Interviewer: What is the target?

Designer: It is 30S ribosomal protein S3ae, a small ribosomal subunit protein from a Candidatus Pacearchaeota archaeon, possibly just one domain of it.

Interviewer: The target sequence is: MKKKEFEIEIEILNEKAVLKAFSADQLLNKTLTLDLTKKLKGKASEGKFIIKEKQGKLKAEMYQFKLHQAYIKRLIGKGISIVEDSFVCQAKDSKLRIKPFLITRRKVHRSVRKALRSEAKSFIEKFVKERTREKVFQAVLSGLLQRMIAVKLKKIYPLTVSELRVVKVEKK

The starting design, an 80-residue minibinder, is: SDAAMEKFLREFARAIRPFTALDLKVLLSLLQDDYAEALKKNGGDENNYRVRQLKRMIEITKKEYAIAQKREAREAKRNQ

Predicted structure:
Amino acid sequence: MKKKEFEIEIEILNEKAVLKAFSADQLLNKTLTLDLTKKLKGKASEGKFIIKEKQGKLKAEMYQFKLHQAYIKRLIGKGISIVEDSFVCQAKDSKLRIKPFLITRRKVHRSVRKALRSEAKSFIEKFVKERTREKVFQAVLSGLLQRMIAVKLKKIYPLTVSELRVVKVEKK
Amino acid sequence: SDAAMEKFLREFARAIRPFTALDLKVLLSLLQDDYAEALKKNGGDENNYRVRQLKRMIEITKKEYAIAQKREAREAKRNQ
């Protein structure tokens, strides 16, 4: 009755984790929470992964990305407007809950905030529709999706912060 | 039209120019997937407007990726 070490591939991070269990079967569908702050160069965040078997190997699939509240609080300054939202998007292989967190360069009128919120939602929905959840998480971890949101919204009003506070696989 | 395509491509290039090499690498992967899917949906028609647009965007993204890699290498040296 001795626990063994099992190597878990985390492909999206290009990393591996080692977990102890009596057998590989005990690890299937278990979840891991990993601090991503170092990987994302100081962006205080965490990722949640679920262990699956693929081609005889144990692999961790990302199902949640979340920014730490402390990081979010550091982004808030004076004389700005915050635009937040929460909605579900349909990816090719799953539903994703996405919570954007946007800060304008200066304080703006309510109509501008509404326009930013609507356009961000529309853009994100369109982006996610064309892709698998894995591709969406890749774009989130690299910062690509957040940067594309900022570029798209510049036509309405420039942002100083374009973040995704939560990206999470939603249960059907 | 050709004029609308060229305007779109100029604006696209300008928008992605400040992106990091990592951003552009991920973007390139996404565009290549989009291109393959657009070809399949259009029966392999390389002359389809969307297929041509994606091909041009991939070419631009490859160029900007190479530039971003060089820029970041120079910045890394200066910060040593």
């Amino acid at each position: 009755m001795k626990k063994k070490e099992f190597e878990i591939e985390i492909e999206i991070l290009n990393e591996k984790a080692v977990l102890k269990a009596f057998s590989a079967d005990q690890l299937l569908n278990k979840t891991l929470t990993l601090d991503l702050t170092k990987k994302l160069k100081g962006k205080a965040s965490e990722g949640k992964f679920i262990i699956k078997e693929k081609q005889g190997k144990l692999k961790a699939e990302m199902y949640q990305f979340k920014l730490h509240q402390a990081y979010i609080k550091r982004l808030i300054g004076k004389g700005i407007s915050i635009v937040e939202d929460s909605f579900v998007c349909q990816a090719k292989d799953s539903k994703l809950r996405i919570k954007p967190f946007l800060i304008t360069r200066r304080k703006v009128h309510r109509s501008v905030r509404k326009a930013l919120r609507s356009e961000a939602k529309s853009f994100i929905e369109k982006f996610v529709k064309e892709r698998t959840r894995e591709k969406v998480f890749q774009a989130v971890l690299s910062g690509l999706l957040q940067r594309m949101i900022a570029v798209k919204l510049k036509k309405i009003y420039p942002l100083t912060v374009s973040e995704l506070r939560v990206v999470k696989v939603e249960k059907k | 039209s050709d004029a609308a395509m060229e305007k779109f491509l100029r604006e696209f290039a300008r928008a992605i120019r400040p992106f990091t090499a990592l951003d552009l690498k991920v973007l390139l992967s996404l565009l290549q997937d989009d291109y393959a899917e657009a070809l399949k949906k259009n029966g392999g028609d390389e002359n389809n407007y969307r297929v041509r647009q994606l091909k041009r965007m991939i070419e631009i993204t490859k160029k900007e990726y190479a530039i971003a890699q060089k820029r970041e290498a120079r910045e890394a040296k200066r910060n040593q």

Where is the site?

Designer: It is mostly helical. The target's F127, A139, L144 and V151 offer nonpolar surface, Q138, S142 and G143 offer polar side-chain or backbone groups, and R131, K135 and R147 bring positive charge. Every structure here is computed, and every outcome is judged from those models rather than measured.

Interviewer: What happens with L22Q and D33Y in the binder?

Designer: The mutant ranks far lower than its parent, the starting design. In the binder's second helix, L22 rests against the target's S142 and D33 forms a salt bridge with K135. Tyrosine cannot supply that charge, but the mutant has no reliable placement, so its contacts are unknown.

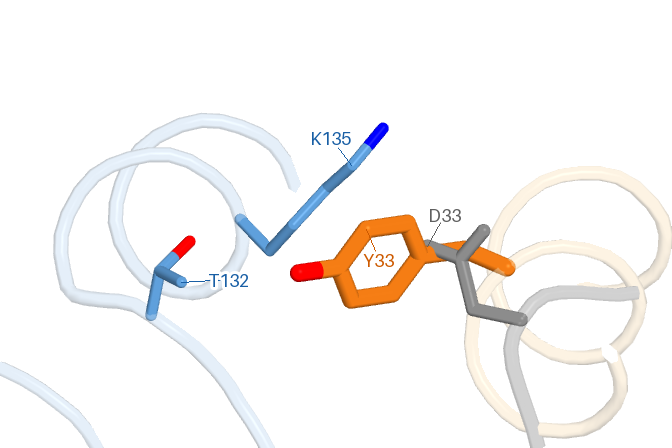
D33Y near the target's T132 and K135, with the old side chain gray, the new one orange and target residues blue. Here and below, any dashes link polar atoms that lie close in one sampled model; the description keeps to bonds found in a majority of the models.

Interviewer: And D23T with L30H?

Designer: These are predicted to impair binding. D23 pairs with the target's R147 and hydrogen-bonds to the L144 backbone, while L30 nestles against F127, R131 and K135. The position becomes uncertain, perhaps because threonine drops the charge or histidine is too polar.

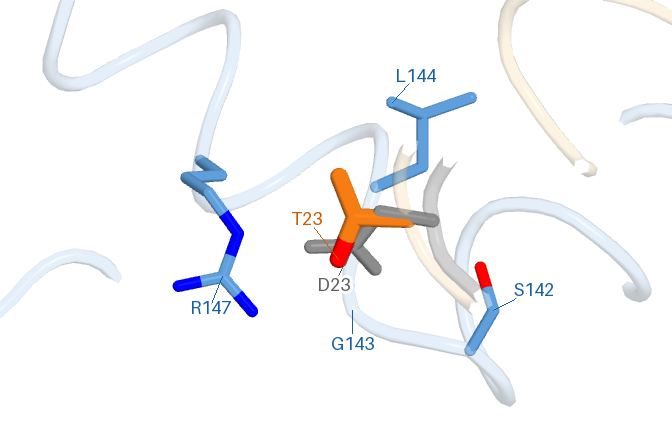
D23T overlaid on the parent's pose, beside the target's S142, G143, L144 and R147.

Interviewer: What about T20Y and L27D?

Designer: The modelled interaction gets much weaker. The binder's loop residue T20 only grazes R147, whereas L27 lies against the target's L144. No dependable arrangement emerges; putting a charge against a leucine is a plausible cost.

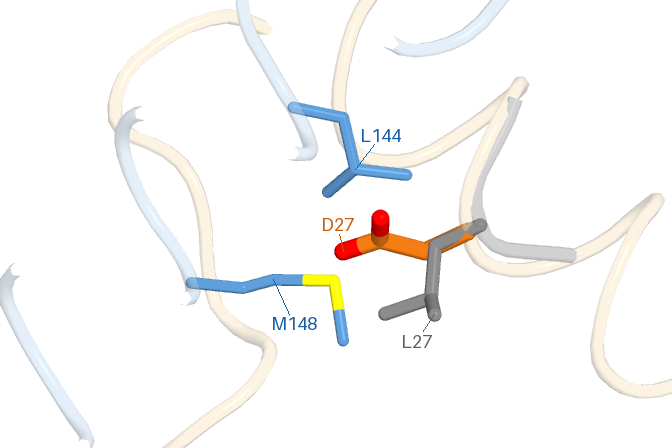
L27D overlaid on the parent's pose, near the target's L144 and M148.

Interviewer: Suppose we take D33F and E37R.

Designer: That mutant underperforms badly in silico, with no settled binding mode. The parent's D33 and E37 pair with the target's K135 and K92. Arginine might suit the nearby E130, but losing both acids probably hurts beside those lysines.

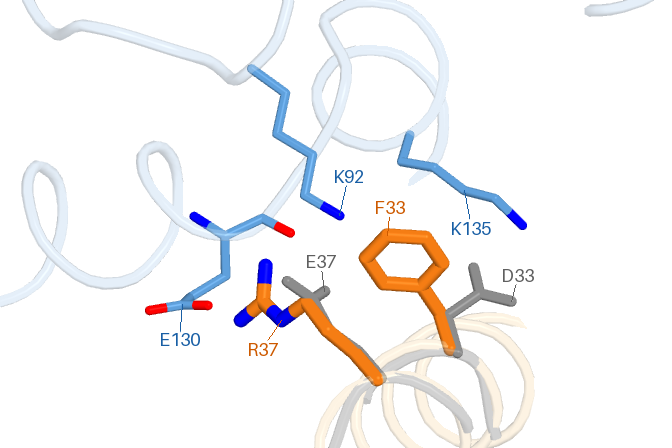
E37R and D33F overlaid on the parent's pose, with the target's K92, E130 and K135.

Interviewer: How do F19L and L27H fare?

Designer: They rank far lower. F19, in the binder's loop, covers the target's L144, R147 and V151, and L27 also meets L144. A smaller side chain and a more polar one may leave that patch poorly covered, though the mutant's placement is too doubtful to tell.

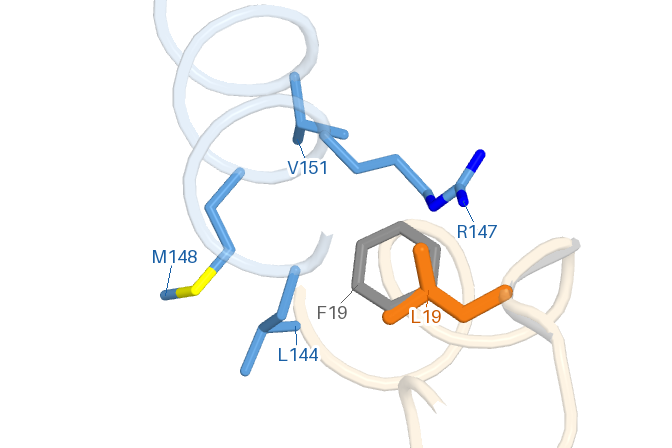
F19L overlaid on the parent's pose, with the target's L144, R147, M148 and V151.

Interviewer: And D23H with D34W?

Designer: Predicted binding is greatly impaired. The changes replace the acids that pair with the target's R147 and R131 with bulkier rings. Either could be responsible, and there is no trustworthy pose to inspect.

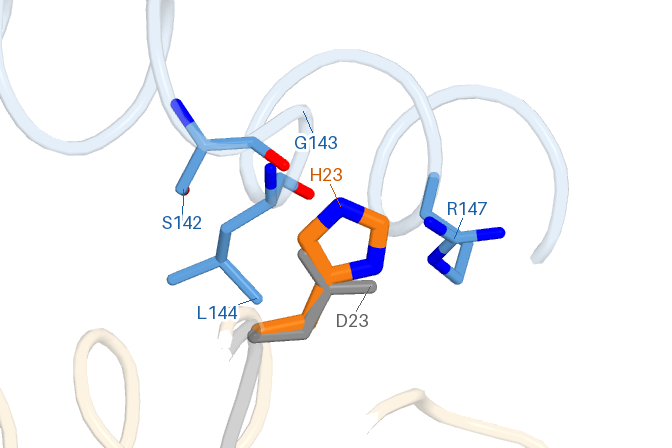
D23H overlaid on the parent's pose, beside the target's S142, G143, L144 and R147.

Interviewer: What do D23N and N42H do?

Designer: The modelled interaction gets much stronger, and this mutant becomes the parent. N23 gives up the R147 salt bridge, keeps touching L144, and moves its hydrogen bond from the target's L144 backbone to that of S142. An amide can donate to a backbone carbonyl, which a charged aspartate cannot. The binder's P18 backbone also gains a hydrogen bond to R147. Position 42 makes no steady contact before or after, so N23 is the likelier cause, though it is not isolated.

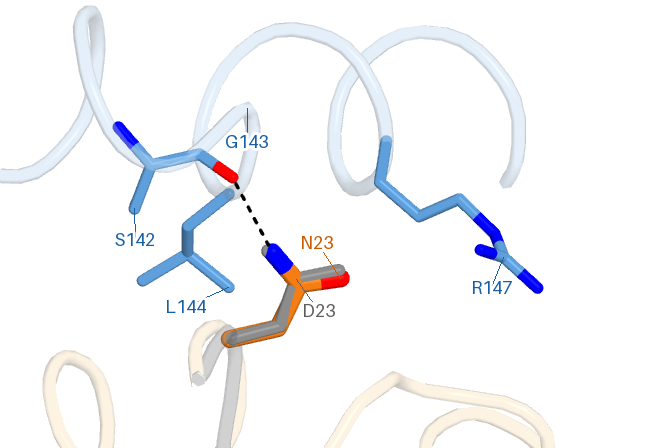
D23N beside the target's S142, G143, L144 and R147.

Interviewer: From that parent, what about A15F and F19Y?

Designer: The mutant ranks far lower. A15, in the binder's first helix, only brushes V151, while F15 leans on R147. Y19 hydrogen-bonds to R147 but loses F19's contacts with L144 and V151, and the P18 bond disappears. Crowding around the arginine seems a poor trade for nonpolar coverage.

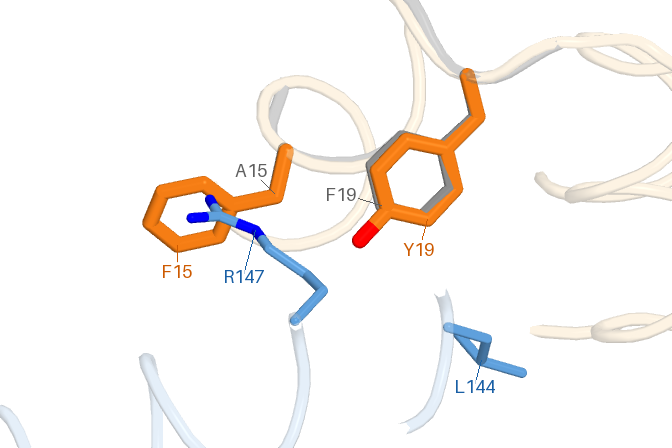
F19Y and A15F near the target's L144 and R147, with the parent overlaid on the mutant's pose.

Interviewer: And A15W with D34Q?

Designer: They underperform by a wide margin in silico. W15 reaches the target's F123, M148 and V151, while Q34 swaps the R131 salt bridge for a hydrogen bond to E130. The lost charge pair may outweigh the added contact, or tryptophan may be too bulky.

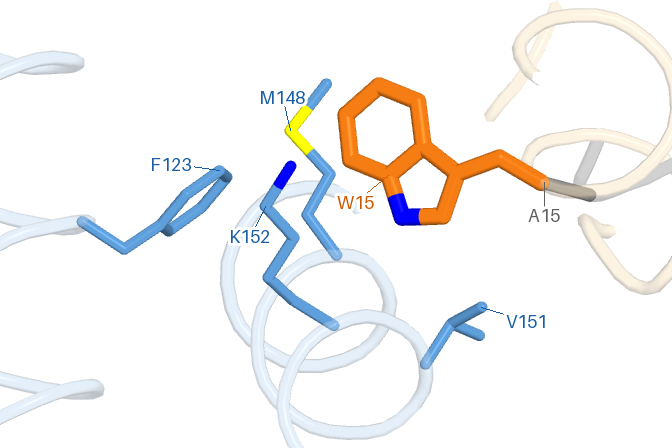
A15W with the target's F123, M148, V151 and K152.

Interviewer: What comes of N23Q and E37A?

Designer: They are predicted to improve binding, so both carry into the new parent. The longer Q23 keeps the S142 backbone bond and L144 contact, settles against S142 and G143, and hydrogen-bonds to R147. A37 has no steady contact, losing the K92 salt bridge but also a like-charge encounter with the target's E130. Either change could contribute.

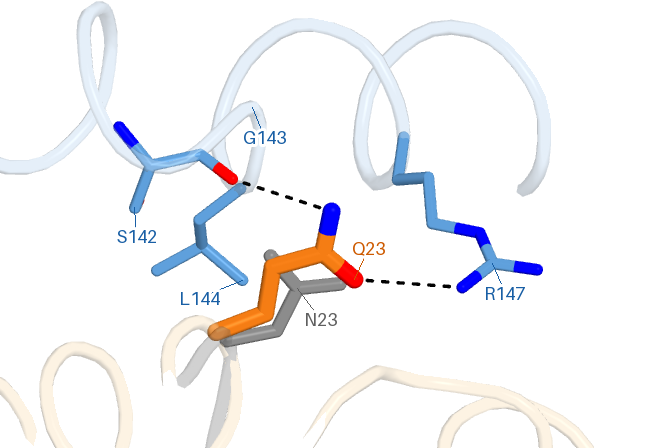
N23Q beside the target's S142, G143, L144 and R147.

Interviewer: How about A15M and V26M?

Designer: The modelled interaction is much weaker. V26 fits against the target's Q138, A139 and L144; M26 instead meets Q138, L141 and S142, and M15 lies on R147. The binder shifts, with T20 reaching the target's K41 and L22 its L13. F19 leaves L144 and V151 for S142, and the P18 bond goes. The longer side chains may not fit the original seat.

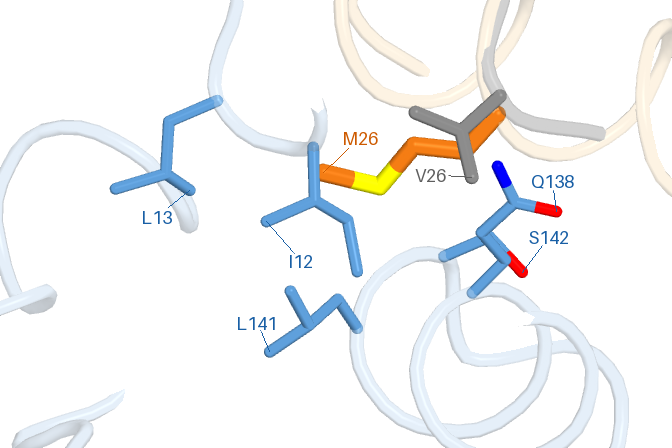
V26M near the target's I12, L13, Q138, L141 and S142, with the parent overlaid on the mutant's pose.

Interviewer: And S29W with L30E?

Designer: This pair ranks far lower, and its placement is unresolved. The binder's S29 hydrogen bond to K135 is given up for a large ring. L30 touches F127 as well as R131 and K135, so its spot probably wants nonpolar surface despite the positive neighbors.

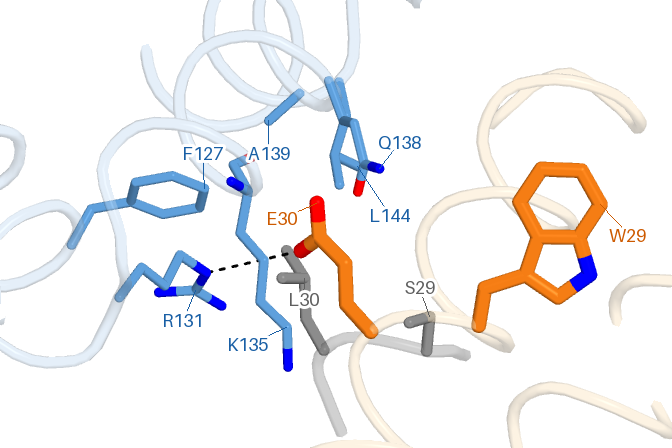
L30E and S29W with the target's F127, R131, K135, Q138, A139 and L144.

Interviewer: What about P18G and L30Y?

Designer: They are predicted to impair binding severely. G18 keeps the backbone bond to R147. Y30 retains leucine's partners, adds A139 and L144, and hydrogen-bonds to the K135 and A139 backbones, while the binder's V26 loses A139. The contacts don't readily explain the drop; crowding or a floppier loop might.

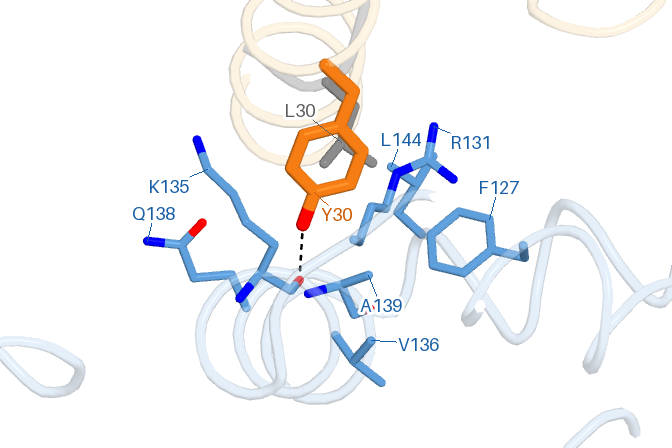
L30Y with the target's F127, R131, K135, V136, Q138, A139 and L144.

Interviewer: And P18W with T20E?

Designer: The mutant ranks about level, so the parent stays. W18 keeps the backbone bond to the target's R147, which needs no particular side chain. E20, like threonine, only skims that arginine.

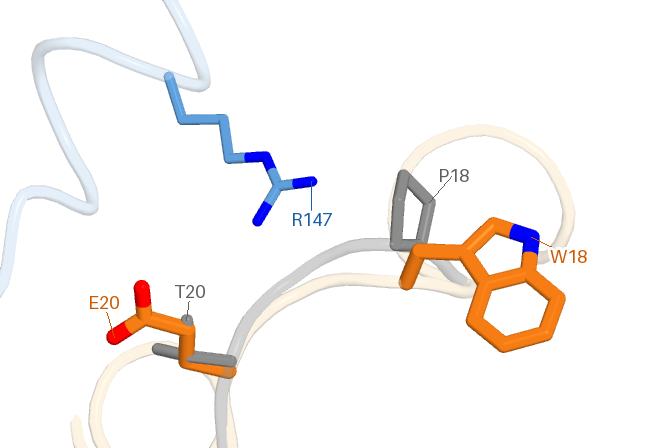
P18W and T20E near the target's R147.

Interviewer: What happens with Q23E and L30D?

Designer: The modelled interaction weakens sharply, leaving no credible pose. Glutamate lacks the amide donor that Q23 can offer the target's S142 backbone, and aspartate puts a charge where L30 meets F127.

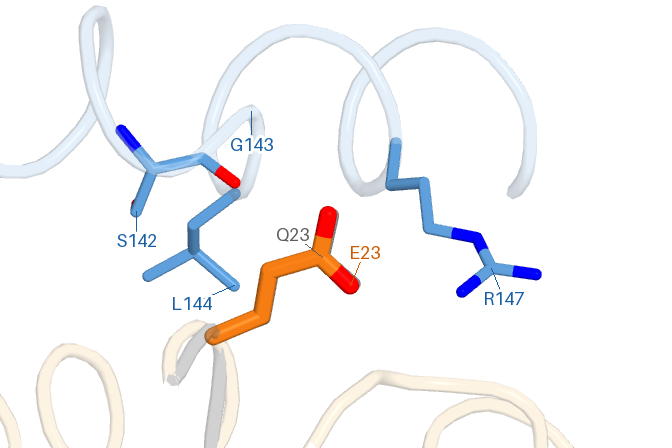
Q23E overlaid on the parent's pose, beside the target's S142, G143, L144 and R147.

Interviewer: And Q23D with L30D?

Designer: That mutant heavily underperforms in silico and cannot be placed reliably. It gives up Q23's fit around the target's S142 and L30's against F127. The starting design docks with D23, so suspicion falls especially on L30D.

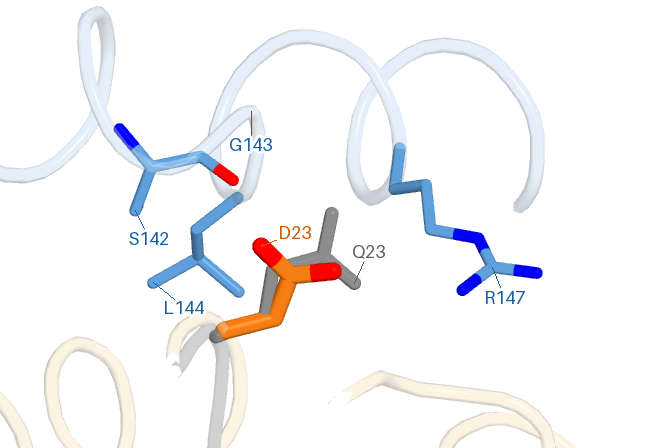
Q23D overlaid on the parent's pose, beside the target's S142, G143, L144 and R147.

Interviewer: What about F19E and Q23Y?

Designer: They rank far lower. E19 forms a salt bridge with R147 but abandons L144 and V151. Y23 touches G143, L144 and R147 without glutamine's hydrogen bonds. The P18 bond is lost too, V26 moves from L144 toward S142, and L30 picks up L144. The new charge pair apparently cannot compensate.

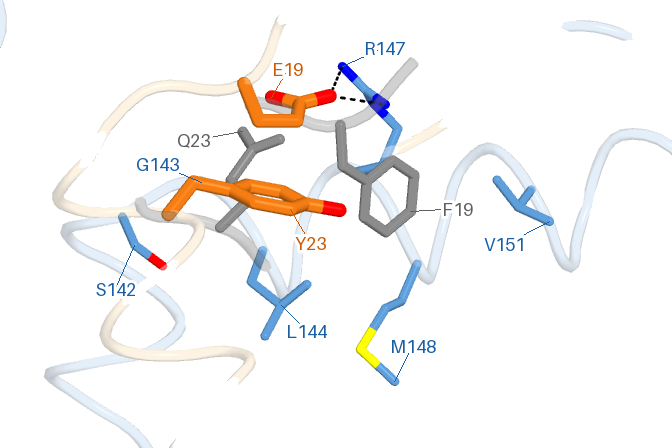
Q23Y and F19E with the target's S142, G143, L144, R147, M148 and V151.

Interviewer: Which design is best overall?

Designer: The one carrying D23Q, E37A and N42H relative to the start. It ranks far higher than the starting design, with a confidently predicted interface.

Its sequence is: SDAAMEKFLREFARAIRPFTALQLKVLLSLLQDDYAAALKKHGGDENNYRVRQLKRMIEITKKEYAIAQKREAREAKRNQ

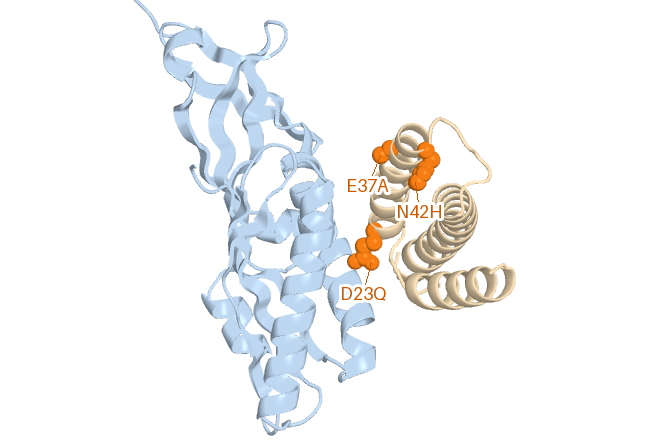
The whole final complex, with the target pale blue, the binder pale orange and side chains that differ from the start as orange spheres.

Interviewer: So what does this target want from a binder?

Designer: Changes come in pairs, so individual preferences are inferences. The predictions favor nonpolar side chains of the present sizes: the binder's F19 over L144, R147 and V151, L22 against S142, V26 and L27 around L144, and L30 by F127. At binder position 23 they favor a neutral amide, with glutamine reaching both the S142 backbone and R147. They also favor keeping S29 and D33 facing K135, D34 facing R131, and the backbone of residue 18 bonded to R147. The acid at 37 appears dispensable, and 18 and 20 tolerate some variation. They disfavor bulk at 15 or 26, polar or charged replacements at 19, 27 or 30, and removing the acids at 33 or 34, even when a replacement brings new contacts.